# A minibinder on a bacterial repeat-protein surface: questions and answers

Q: What chemical problem does this site pose?

A: The target is a bacterial WD40/YVTN/BNR-like repeat-containing protein, from a family known for propeller-shaped folds built of β-strands. The site mixes three surfaces. Leu4, Ile5, Leu6, Trp15, Phe33 and Trp67 are greasy; Lys17, Arg36, Lys37 and Arg122 are positively charged; strands and glycine-rich loops offer backbone groups that want hydrogen bonds. A binder has to satisfy all three at once. The starting design is a 64-residue minibinder that brings a loop, two strands and a helix to the site. Every structure and outcome here is computed, not measured: a plausible forecast that no experiment has checked.

Target sequence: MPALILSTMDGGKTWKKTFQSTRPFETTWKASFPTRKVGYITIQSYNPDPNVKQQHIAKTTDGGMTWSELNLVEDAQAREFGIGFLDEQHGFVGTMSSGFETKDGGQTWSKIDLGRACNKIRIYQDGKQKYGYAIGVNVFKMTE

Starting design, the first current lead: EEEEFWNIFINPGDDDSVNVMLVPPYDDEDSDIFEFRLPVSGSSPDEIIPIVEKAVREFLERFR

The two are predicted to dock like this:
Amino acid sequence: MPALILSTMDGGKTWKKTFQSTRPFETTWKASFPTRKVGYITIQSYNPDPNVKQQHIAKTTDGGMTWSELNLVEDAQAREFGIGFLDEQHGFVGTMSSGFETKDGGQTWSKIDLGRACNKIRIYQDGKQKYGYAIGVNVFKMTE
Amino acid sequence: EEEEFWNIFINPGDDDSVNVMLVPPYDDEDSDIFEFRLPVSGSSPDEIIPIVEKAVREFLERFR
Repeated sequence: MPALILSTMDGGKTWKKTFQSTRPFETTWKASFPTRKVGYITIQSYNPDPNVKQQHIAKTTDGGMTWSELNLVEDAQAREFGIGFLDEQHGFVGTMSSGFETKDGGQTWSKIDLGRACNKIRIYQDGKQKYGYAIGVNVFKMTE
Repeated sequence: EEEEFWNIFINPGDDDSVNVMLVPPYDDEDSDIFEFRLPVSGSSPDEIIPIVEKAVREFLERFR
């Protein structure tokens, strides 16, 4: 099955399919909305074909009414994504093996060391300061 | 009082279940993204949607 996003604007009374990926063997995984309008959801591939390596992320800037697809990482083993954004542009994705950071709203991603099995990221705000924890075998603190 | 709407994401899995994420209509302080799993018999989107809709309605009833 492709990855699917269904959205409601009326509290679950009606539903619209607002995103469908073009590839088989994909699923939406975890989401982060740093603001009400801008959000991200990771798309995990479980395709058995070893030539299928590209993983993706869907981004909205209108609260989920429309979604665009961005590249995340080219690694078939990147799975069980944790995700967390400190603001609309700066965020993190953890994987079973390591992690990735964007500072440009998901347009590009850089590899960073988040340890193993980083499948949970939690974002907190203390006054004007946002910070987060990337949680797996190890725990990392992330600040703006 | 802005519009009360939710974004709900359905993640059909391999295990006869779907993962449902509810994103509340307010911002991201420590606001909860609610996640729960629903057992489903079929894998098709058409079969899953009414199951998810019923479960979401029941869940949101607790917020009213």

## 1. Glutamate 53 to isoleucine

Q: Does the mutation glutamate 53 to isoleucine, on the binder's helix, hurt or help binding to the target?

A: Neither; predicted binding is about the same, and the current lead stays. Glu53 rests against the target's Trp15, and Ile53 does too. The likely reason is that the glutamate's charge has no partner here, so little is lost with it. Nearby, contact with the target's Phe33 passes from the binder's Val23 to its Pro25.

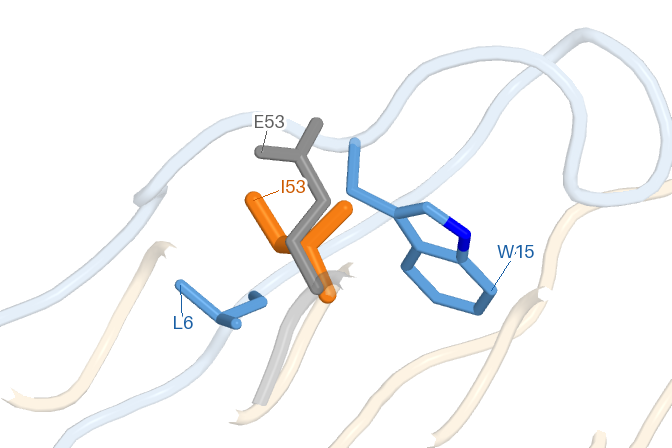
Close-up of glutamate 53 to isoleucine with the target's Leu6 and Trp15; the old side chain is gray, the new one orange and the target blue, with the old binder laid onto the new pose. These views use one predicted model apiece and draw its polar contacts as dashes; the text follows the consensus of the predictions, so the two can differ.

## 2. Glutamate 4 to asparagine

Q: Is it true that glutamate 4 to asparagine, in the binder's first loop, would leave binding to the target unaffected?

A: No, binding is predicted to drop, and the current lead stays. Glu4 only grazes the target's Met9 and Gly11, while Asn4 cannot be placed with confidence. So slight a contact does not really explain the loss.

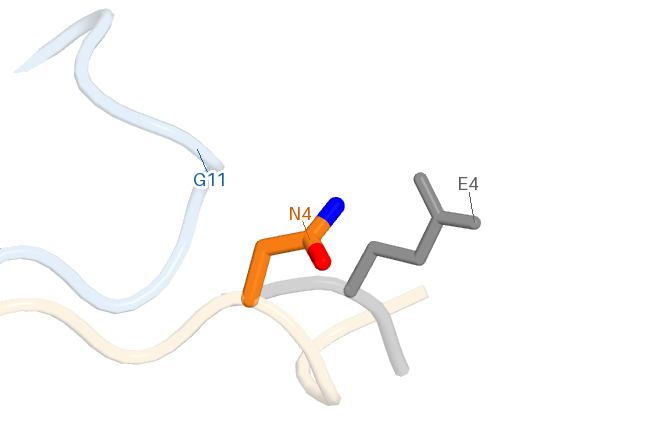
Close-up of glutamate 4 to asparagine, with the target's Gly11.

## 3. Methionine 21 to arginine

Q: Is the interaction with the target likely to be reinforced by methionine 21 to arginine, on the binder's second strand?

A: No, it is likely left as is, and the current lead stays. Met21 skims the target's Trp29, Lys30 and Ala31; the side chain of Arg21 hydrogen-bonds to the backbone of Trp29. Elsewhere the binder's Asp46 gains a salt bridge with Lys17, but its Phe9 loses contact with Trp67. Gains and losses may simply offset each other.

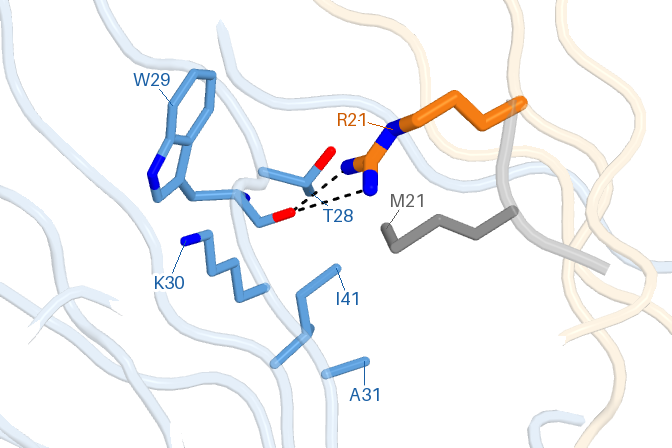
Close-up of methionine 21 to arginine, with the target's Thr28, Trp29, Lys30, Ala31 and Ile41.

## 4. Asparagine 11 to alanine, aspartate 30 to glutamate, glutamate 53 to isoleucine

Q: Do these three mutations together, on the first strand, in a loop and on the helix, hurt or help the binder's binding to the target?

A: They help, by prediction, and this candidate becomes the current lead. Asn11 gives up side-chain hydrogen bonds to Thr27 and to the backbone of Thr28; Ala11 merely brushes that strand and Met1. Asp30 grazes Ile123 and Tyr124, whereas Glu30 has no steady contact. Ile53 now touches Leu6 as well as Trp15. Since isoleucine 53 alone changes little, the gain may come from either of the other mutations or from the combination; the contacts do not settle it.

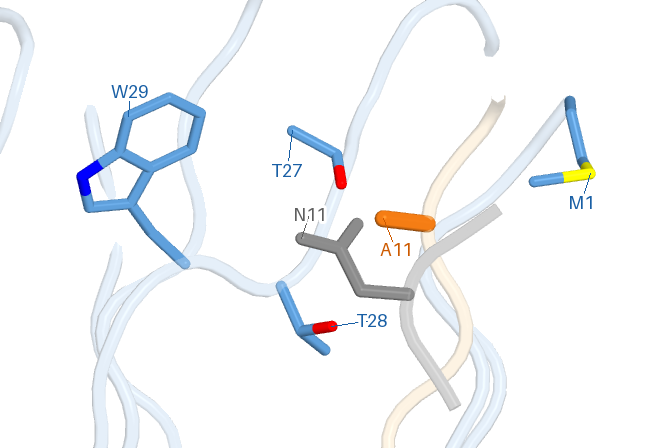
Close-up of asparagine 11 to alanine, with the target's Met1, Thr27, Thr28 and Trp29.

## 5. Glutamate 2 to proline, glutamate 3 to aspartate, valine 52 to isoleucine

Q: Is it true that this trio, two mutations in the first loop and one on the helix, would leave binding to the target unaffected?

A: No, binding is expected to drop, and the current lead stays. Glu3 forms a salt bridge with Lys37; the shorter Asp3 only grazes Arg36. Glu2 loses a faint contact with Arg36, and position 52 touches Leu6 either way. The lost charge pairing is a plausible cause, but the three changes are not separated.

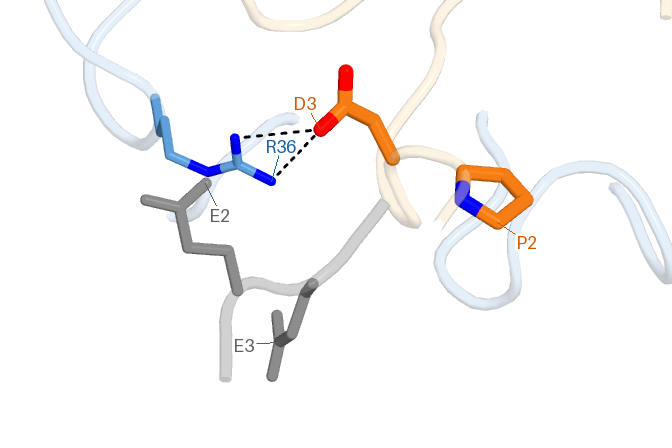
Close-up of glutamate 3 to aspartate and glutamate 2 to proline, with the target's Arg36 and the old binder laid onto the new pose.

## 6. Proline 25 to isoleucine

Q: Is the interaction with the target likely to be reinforced by proline 25 to isoleucine, in the loop after the binder's second strand?

A: No, it is likely left as is, and the current lead stays. Pro25 has no steady contact, while Ile25 lies against Phe33 and Arg36. Against that, the side chain of the binder's Asn7 loses its hydrogen bond to the backbone of Gly63, and Phe5 leaves Met65. The new greasy contact may only pay for these losses.

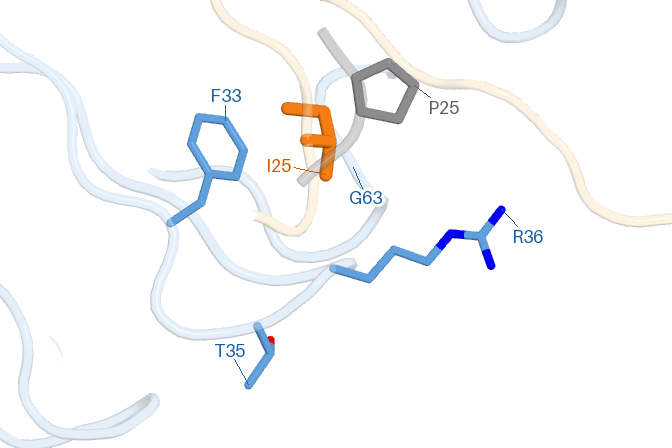
Close-up of proline 25 to isoleucine, with the target's Phe33, Thr35, Arg36 and Gly63.

## 7. Glutamate 4 to lysine, isoleucine 8 to tyrosine, phenylalanine 9 to alanine

Q: Does this trio, one mutation in the first loop and two on the first strand, hurt or help binding to the target?

A: It hurts, according to the model, and the current lead stays. Phe9 touches Ile5, Thr28, Ala31, Ile41 and Trp67, but Ala9 keeps only Thr28. Tyr8 holds Leu6 but loses Trp15 and the backbone pairing with Leu6. Lys4 loses its backbone pairing with Gly11. Lost greasy contact is a likely factor, though no single mutation can be blamed.

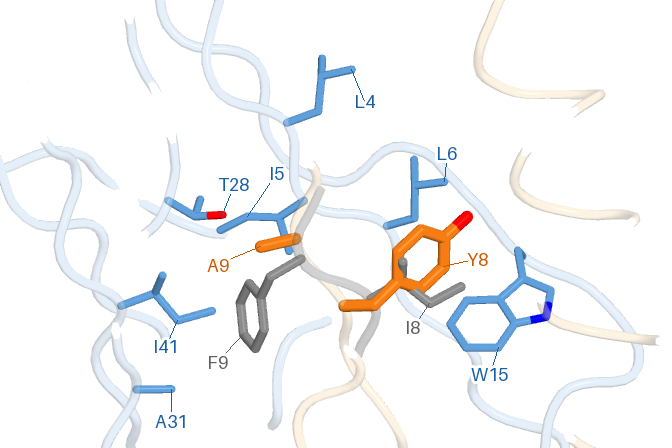
Close-up of isoleucine 8 to tyrosine and phenylalanine 9 to alanine, with the target's Leu4, Ile5, Leu6, Trp15, Thr28, Ala31 and Ile41.

## 8. Glutamate 2 to lysine

Q: Is it true that glutamate 2 to lysine, near the start of the binder's first loop, would leave binding to the target unaffected?

A: Yes, it is predicted to be essentially unaffected, and the current lead stays. Glu2 only skims Arg36, and Lys2 has no steady contact. Even a reversed charge probably matters little when the residue is so loosely engaged.

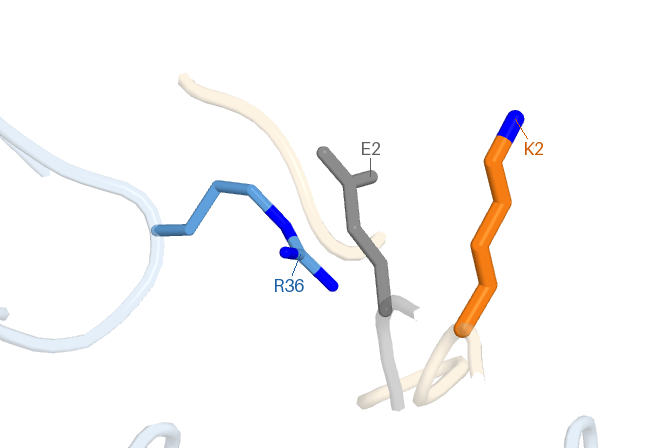
Close-up of glutamate 2 to lysine, with the target's Arg36.

## 9. Tryptophan 6 to valine, glutamate 29 to valine, serine 43 to tryptophan

Q: Is the interaction with the target likely to be reinforced by these three mutations, one on the first strand and two in loops?

A: No, it is likely undermined, and badly; the current lead stays. Trp6 pairs backbone to backbone with Thr8 and covers Thr8, Gly11 and Trp15. Glu29 has no steady contact, and Ser43 only grazes Met1. None of the three replacements can be placed reliably. Losing the large aromatic at position 6 is the likeliest cause, but the trial does not isolate it.

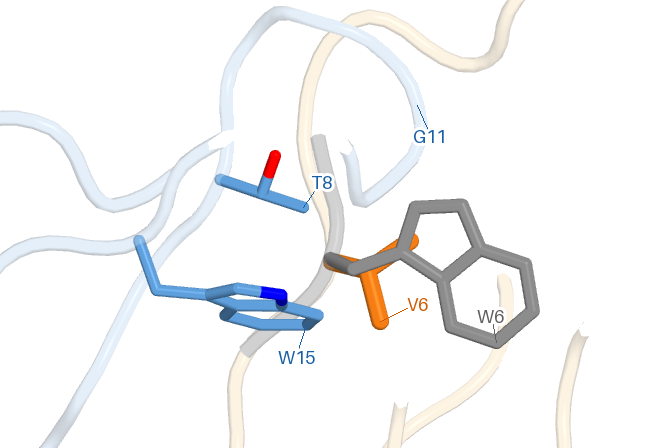
Close-up of tryptophan 6 to valine, with the target's Thr8, Gly11 and Trp15.

## 10. Glutamate 2 to glutamine

Q: Does glutamate 2 to glutamine, in the first loop, hurt or help the binder's binding to the target?

A: Neither; predicted binding is about the same, and the current lead stays. The faint touch on Arg36 gives way to no steady contact. In this lead, position 2 seems too loosely held for its charge to count.

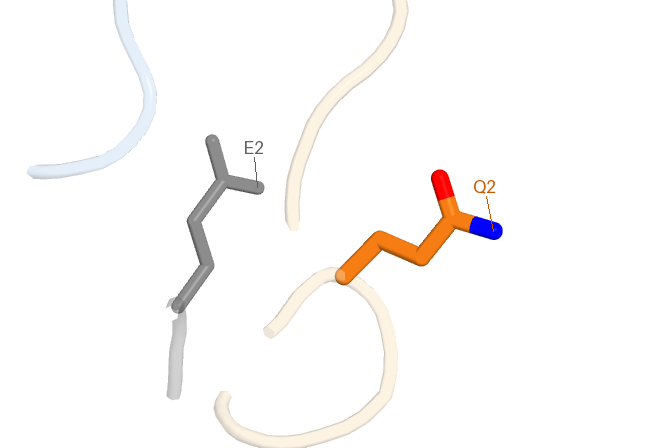
Close-up of glutamate 2 to glutamine, with the old binder laid onto the new pose and no target residue close enough to be drawn.

## 11. Tyrosine 26 to lysine

Q: Is it true that tyrosine 26 to lysine, in the loop after the second strand, would leave binding to the target unaffected?

A: No, binding is predicted to rise, and this candidate becomes the current lead. Tyr26 lies on Arg36; Lys26 rests on Phe33 and Thr35 instead. Lysine's long, flexible chain probably suits this mixed greasy and polar patch. The side chain of the binder's Arg64 also gains a hydrogen bond to the backbone of Gly11.

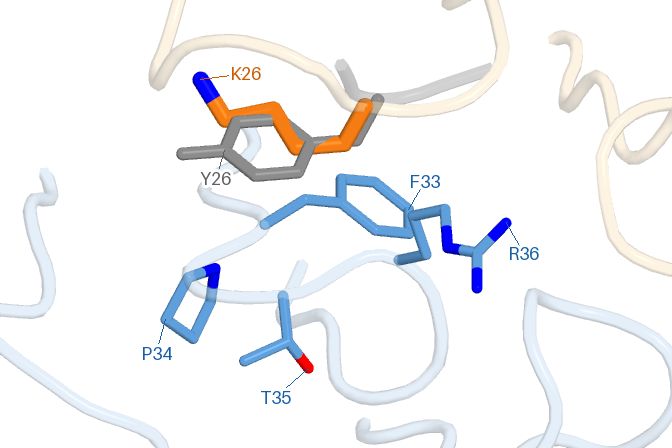
Close-up of tyrosine 26 to lysine, with the target's Phe33, Pro34, Thr35 and Arg36.

## 12. Glutamate 4 to isoleucine, asparagine 7 to leucine, glutamate 29 to glycine

Q: Is the interaction with the target likely to be reinforced by this trio, two mutations in loops and one on the first strand?

A: No, it is likely undermined, by a large margin, and the current lead stays. The side chain of Asn7 hydrogen-bonds to Ser7 and to the backbone of Gly63; Leu7 replaces both bonds with contacts on Ser7, Phe33 and Trp67. Ile4 loses the backbone pairing with Gly11, and Gly29 loses contact with Ile123. Unmet polar groups may explain part of the fall, but the blame is shared.

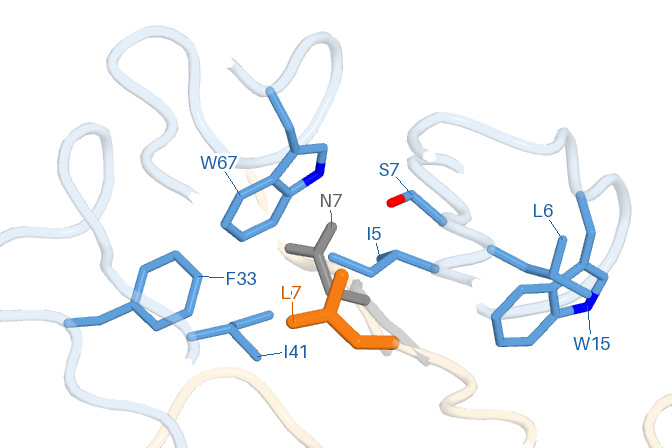
Close-up of asparagine 7 to leucine, with the target's Ile5, Leu6, Ser7, Trp15, Phe33, Ile41 and Trp67.

## 13. Glutamate 4 to histidine

Q: Does glutamate 4 to histidine, in the first loop, hurt or help binding to the target?

A: It hurts, by prediction, and the current lead stays. His4 keeps the backbone pairing and contact with Gly11 and even adds Asp10. The binder's Arg64 loses its hydrogen bond to the backbone of Gly11, but the contacts otherwise give little reason for the drop.

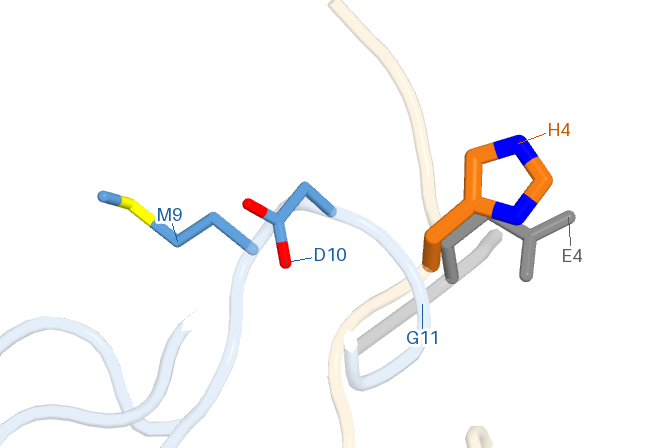
Close-up of glutamate 4 to histidine, with the target's Met9, Asp10 and Gly11.

## 14. Alanine 11 to proline, glutamate 29 to methionine, arginine 64 to lysine

Q: Is it true that this trio, one mutation on the first strand, one in a loop and one at the chain's end, would leave binding to the target unaffected?

A: No, binding is expected to drop sharply, and the current lead stays. With Pro11 in place, neighboring Ile10 loses its backbone pairing with Leu4 and its contact with Leu6. Lys64 loses the hydrogen bond to the backbone of Gly11, while Met29 gains Pro34 and Lys130. Proline's poor fit in a strand is a likely contributor, not a proven one.

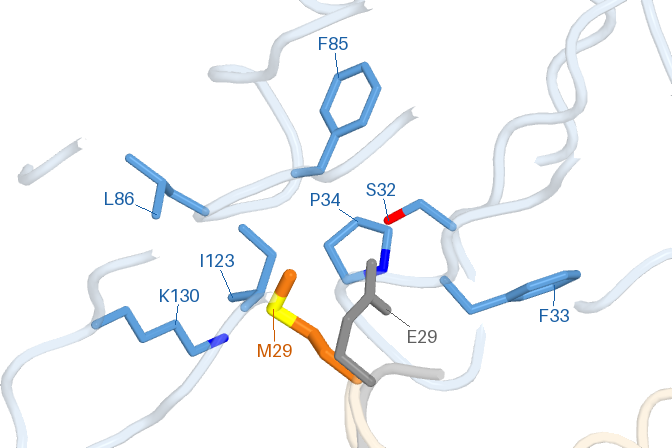
Close-up of glutamate 29 to methionine, with the target's Ser32, Phe33, Pro34, Phe85, Leu86, Ile123 and Lys130.

## 15. Phenylalanine 9 to leucine

Q: Is the interaction with the target likely to be reinforced by phenylalanine 9 to leucine, on the binder's first strand?

A: Yes, it is likely reinforced, and this candidate becomes the current lead. Phe9 touches Ile5, Thr28, Ala31, Phe33, Ile41 and Trp67; Leu9 keeps only Thr28 and Ile41. The gains lie elsewhere: Glu2 forms a salt bridge with Arg36, and the backbone of Glu3 hydrogen-bonds to the same residue. Perhaps the smaller greasy side chain lets the first loop settle better.

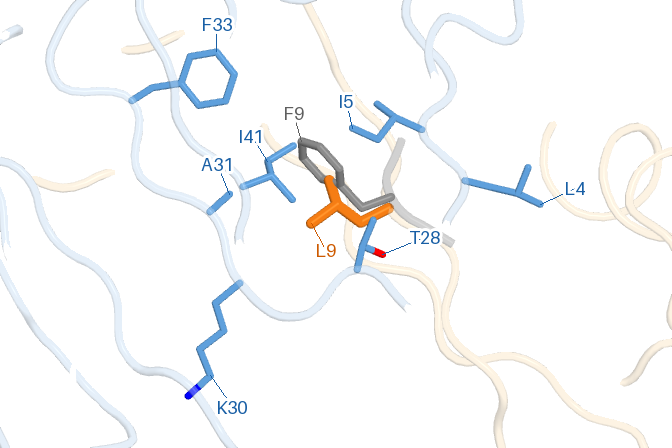
Close-up of phenylalanine 9 to leucine, with the target's Leu4, Ile5, Thr28, Lys30, Ala31, Phe33 and Ile41.

## 16. Proline 25 to isoleucine, on the newer lead

Q: Does proline 25 to isoleucine, now tried beside Lys26 and Leu9, hurt or help the binder's binding to the target?

A: It hurts, and by a large predicted margin; the current lead stays. Ile25 again reaches Phe33, where Pro25 only grazes Arg36. This time, though, the binder loses the salt bridge from Glu2 to Arg36, the contact of Glu3 with Met9 and the backbone pairing of Glu4 with Met9. The same mutation is neutral in an earlier lead, so its cost probably depends on its surroundings.

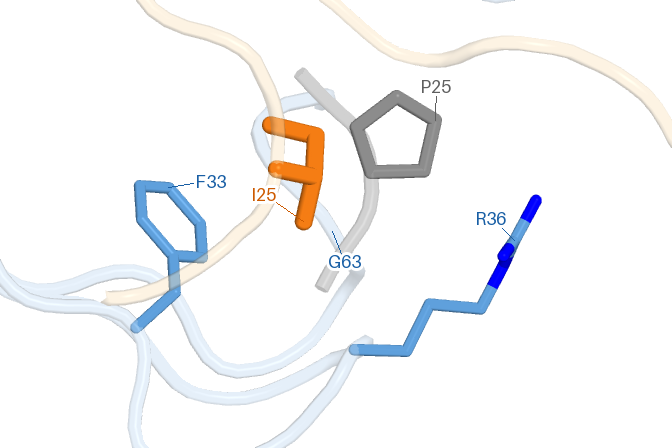
Close-up of proline 25 to isoleucine, with the target's Phe33, Arg36 and Gly63.

## 17. Phenylalanine 5 to glutamine

Q: Is it true that phenylalanine 5 to glutamine, at the end of the first loop, would leave binding to the target unaffected?

A: No, binding is predicted to drop, and the current lead stays. Phe5 covers Met9, Lys37, Asp62, Gly63 and Met65. The side chain of Gln5 hydrogen-bonds to Lys37 and to the backbone of Asp62, but loses Met65. The salt bridge from Glu2 to Arg36 goes too. The new polar bonds probably do not repay the lost greasy surface.

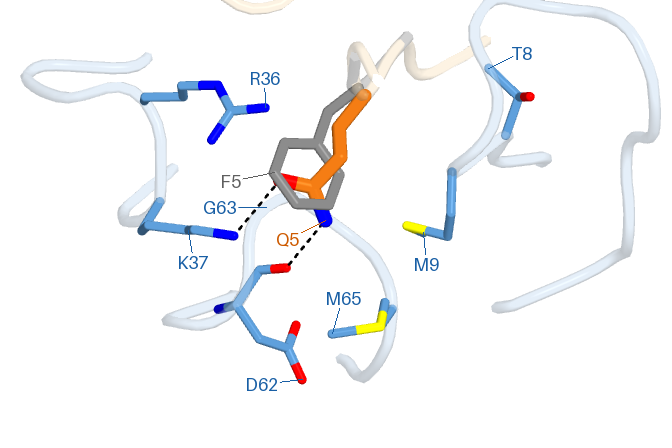
Close-up of phenylalanine 5 to glutamine, with the target's Thr8, Met9, Arg36, Lys37, Asp62, Gly63 and Met65.

## The best design and what this target wants

Q: Which design finishes as the overall best?

A: The candidate carrying leucine 9, alanine 11, lysine 26, glutamate 30 and isoleucine 53. It is predicted to bind far better than the starting design.

Final design: EEEEFWNILIAPGDDDSVNVMLVPPKDDEESDIFEFRLPVSGSSPDEIIPIVIKAVREFLERFR

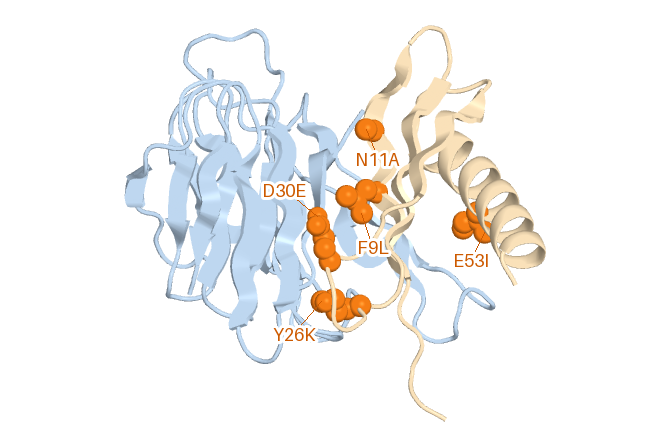
The whole final complex, with the target pale blue, the binder pale orange and the side chains that differ from the start shown as orange spheres.

Q: What do the predictions favor in a binder for this target?

A: They favor a first strand that pairs by backbone with Leu4, Leu6 and Thr8, and greasy side chains around it. Phe5 is best kept aromatic, and Trp6 probably is too. Position 9 favors a mid-sized greasy leucine over phenylalanine; alanine appears only in a losing trio. On the helix, Ile53 suits Leu6 and Trp15, though alone it brings no clear gain.

Polar and charged groups matter at the edges. Asn7, with its hydrogen bonds to Ser7 and Gly63, looks worth keeping. Glu4 is the safest choice at its position: asparagine and histidine each lose alone, and lysine and isoleucine sit in losing groups, for reasons the contacts leave unclear. Lys26 suits the patch from Phe33 to Arg36. Glu2 tolerates lysine or glutamine in an earlier lead, but neither is tested once its salt bridge with Arg36 forms. In the final model, Glu30 and Asp32 also form salt bridges with Arg122.

What to avoid is proline at position 11, with some doubt because it arrives in company, and isoleucine at position 25 once Lys26 and Leu9 are present. The broader lesson is that extra contact at one residue does not guarantee a better predicted binder: a mutation also has to leave the neighboring strand and loop in place.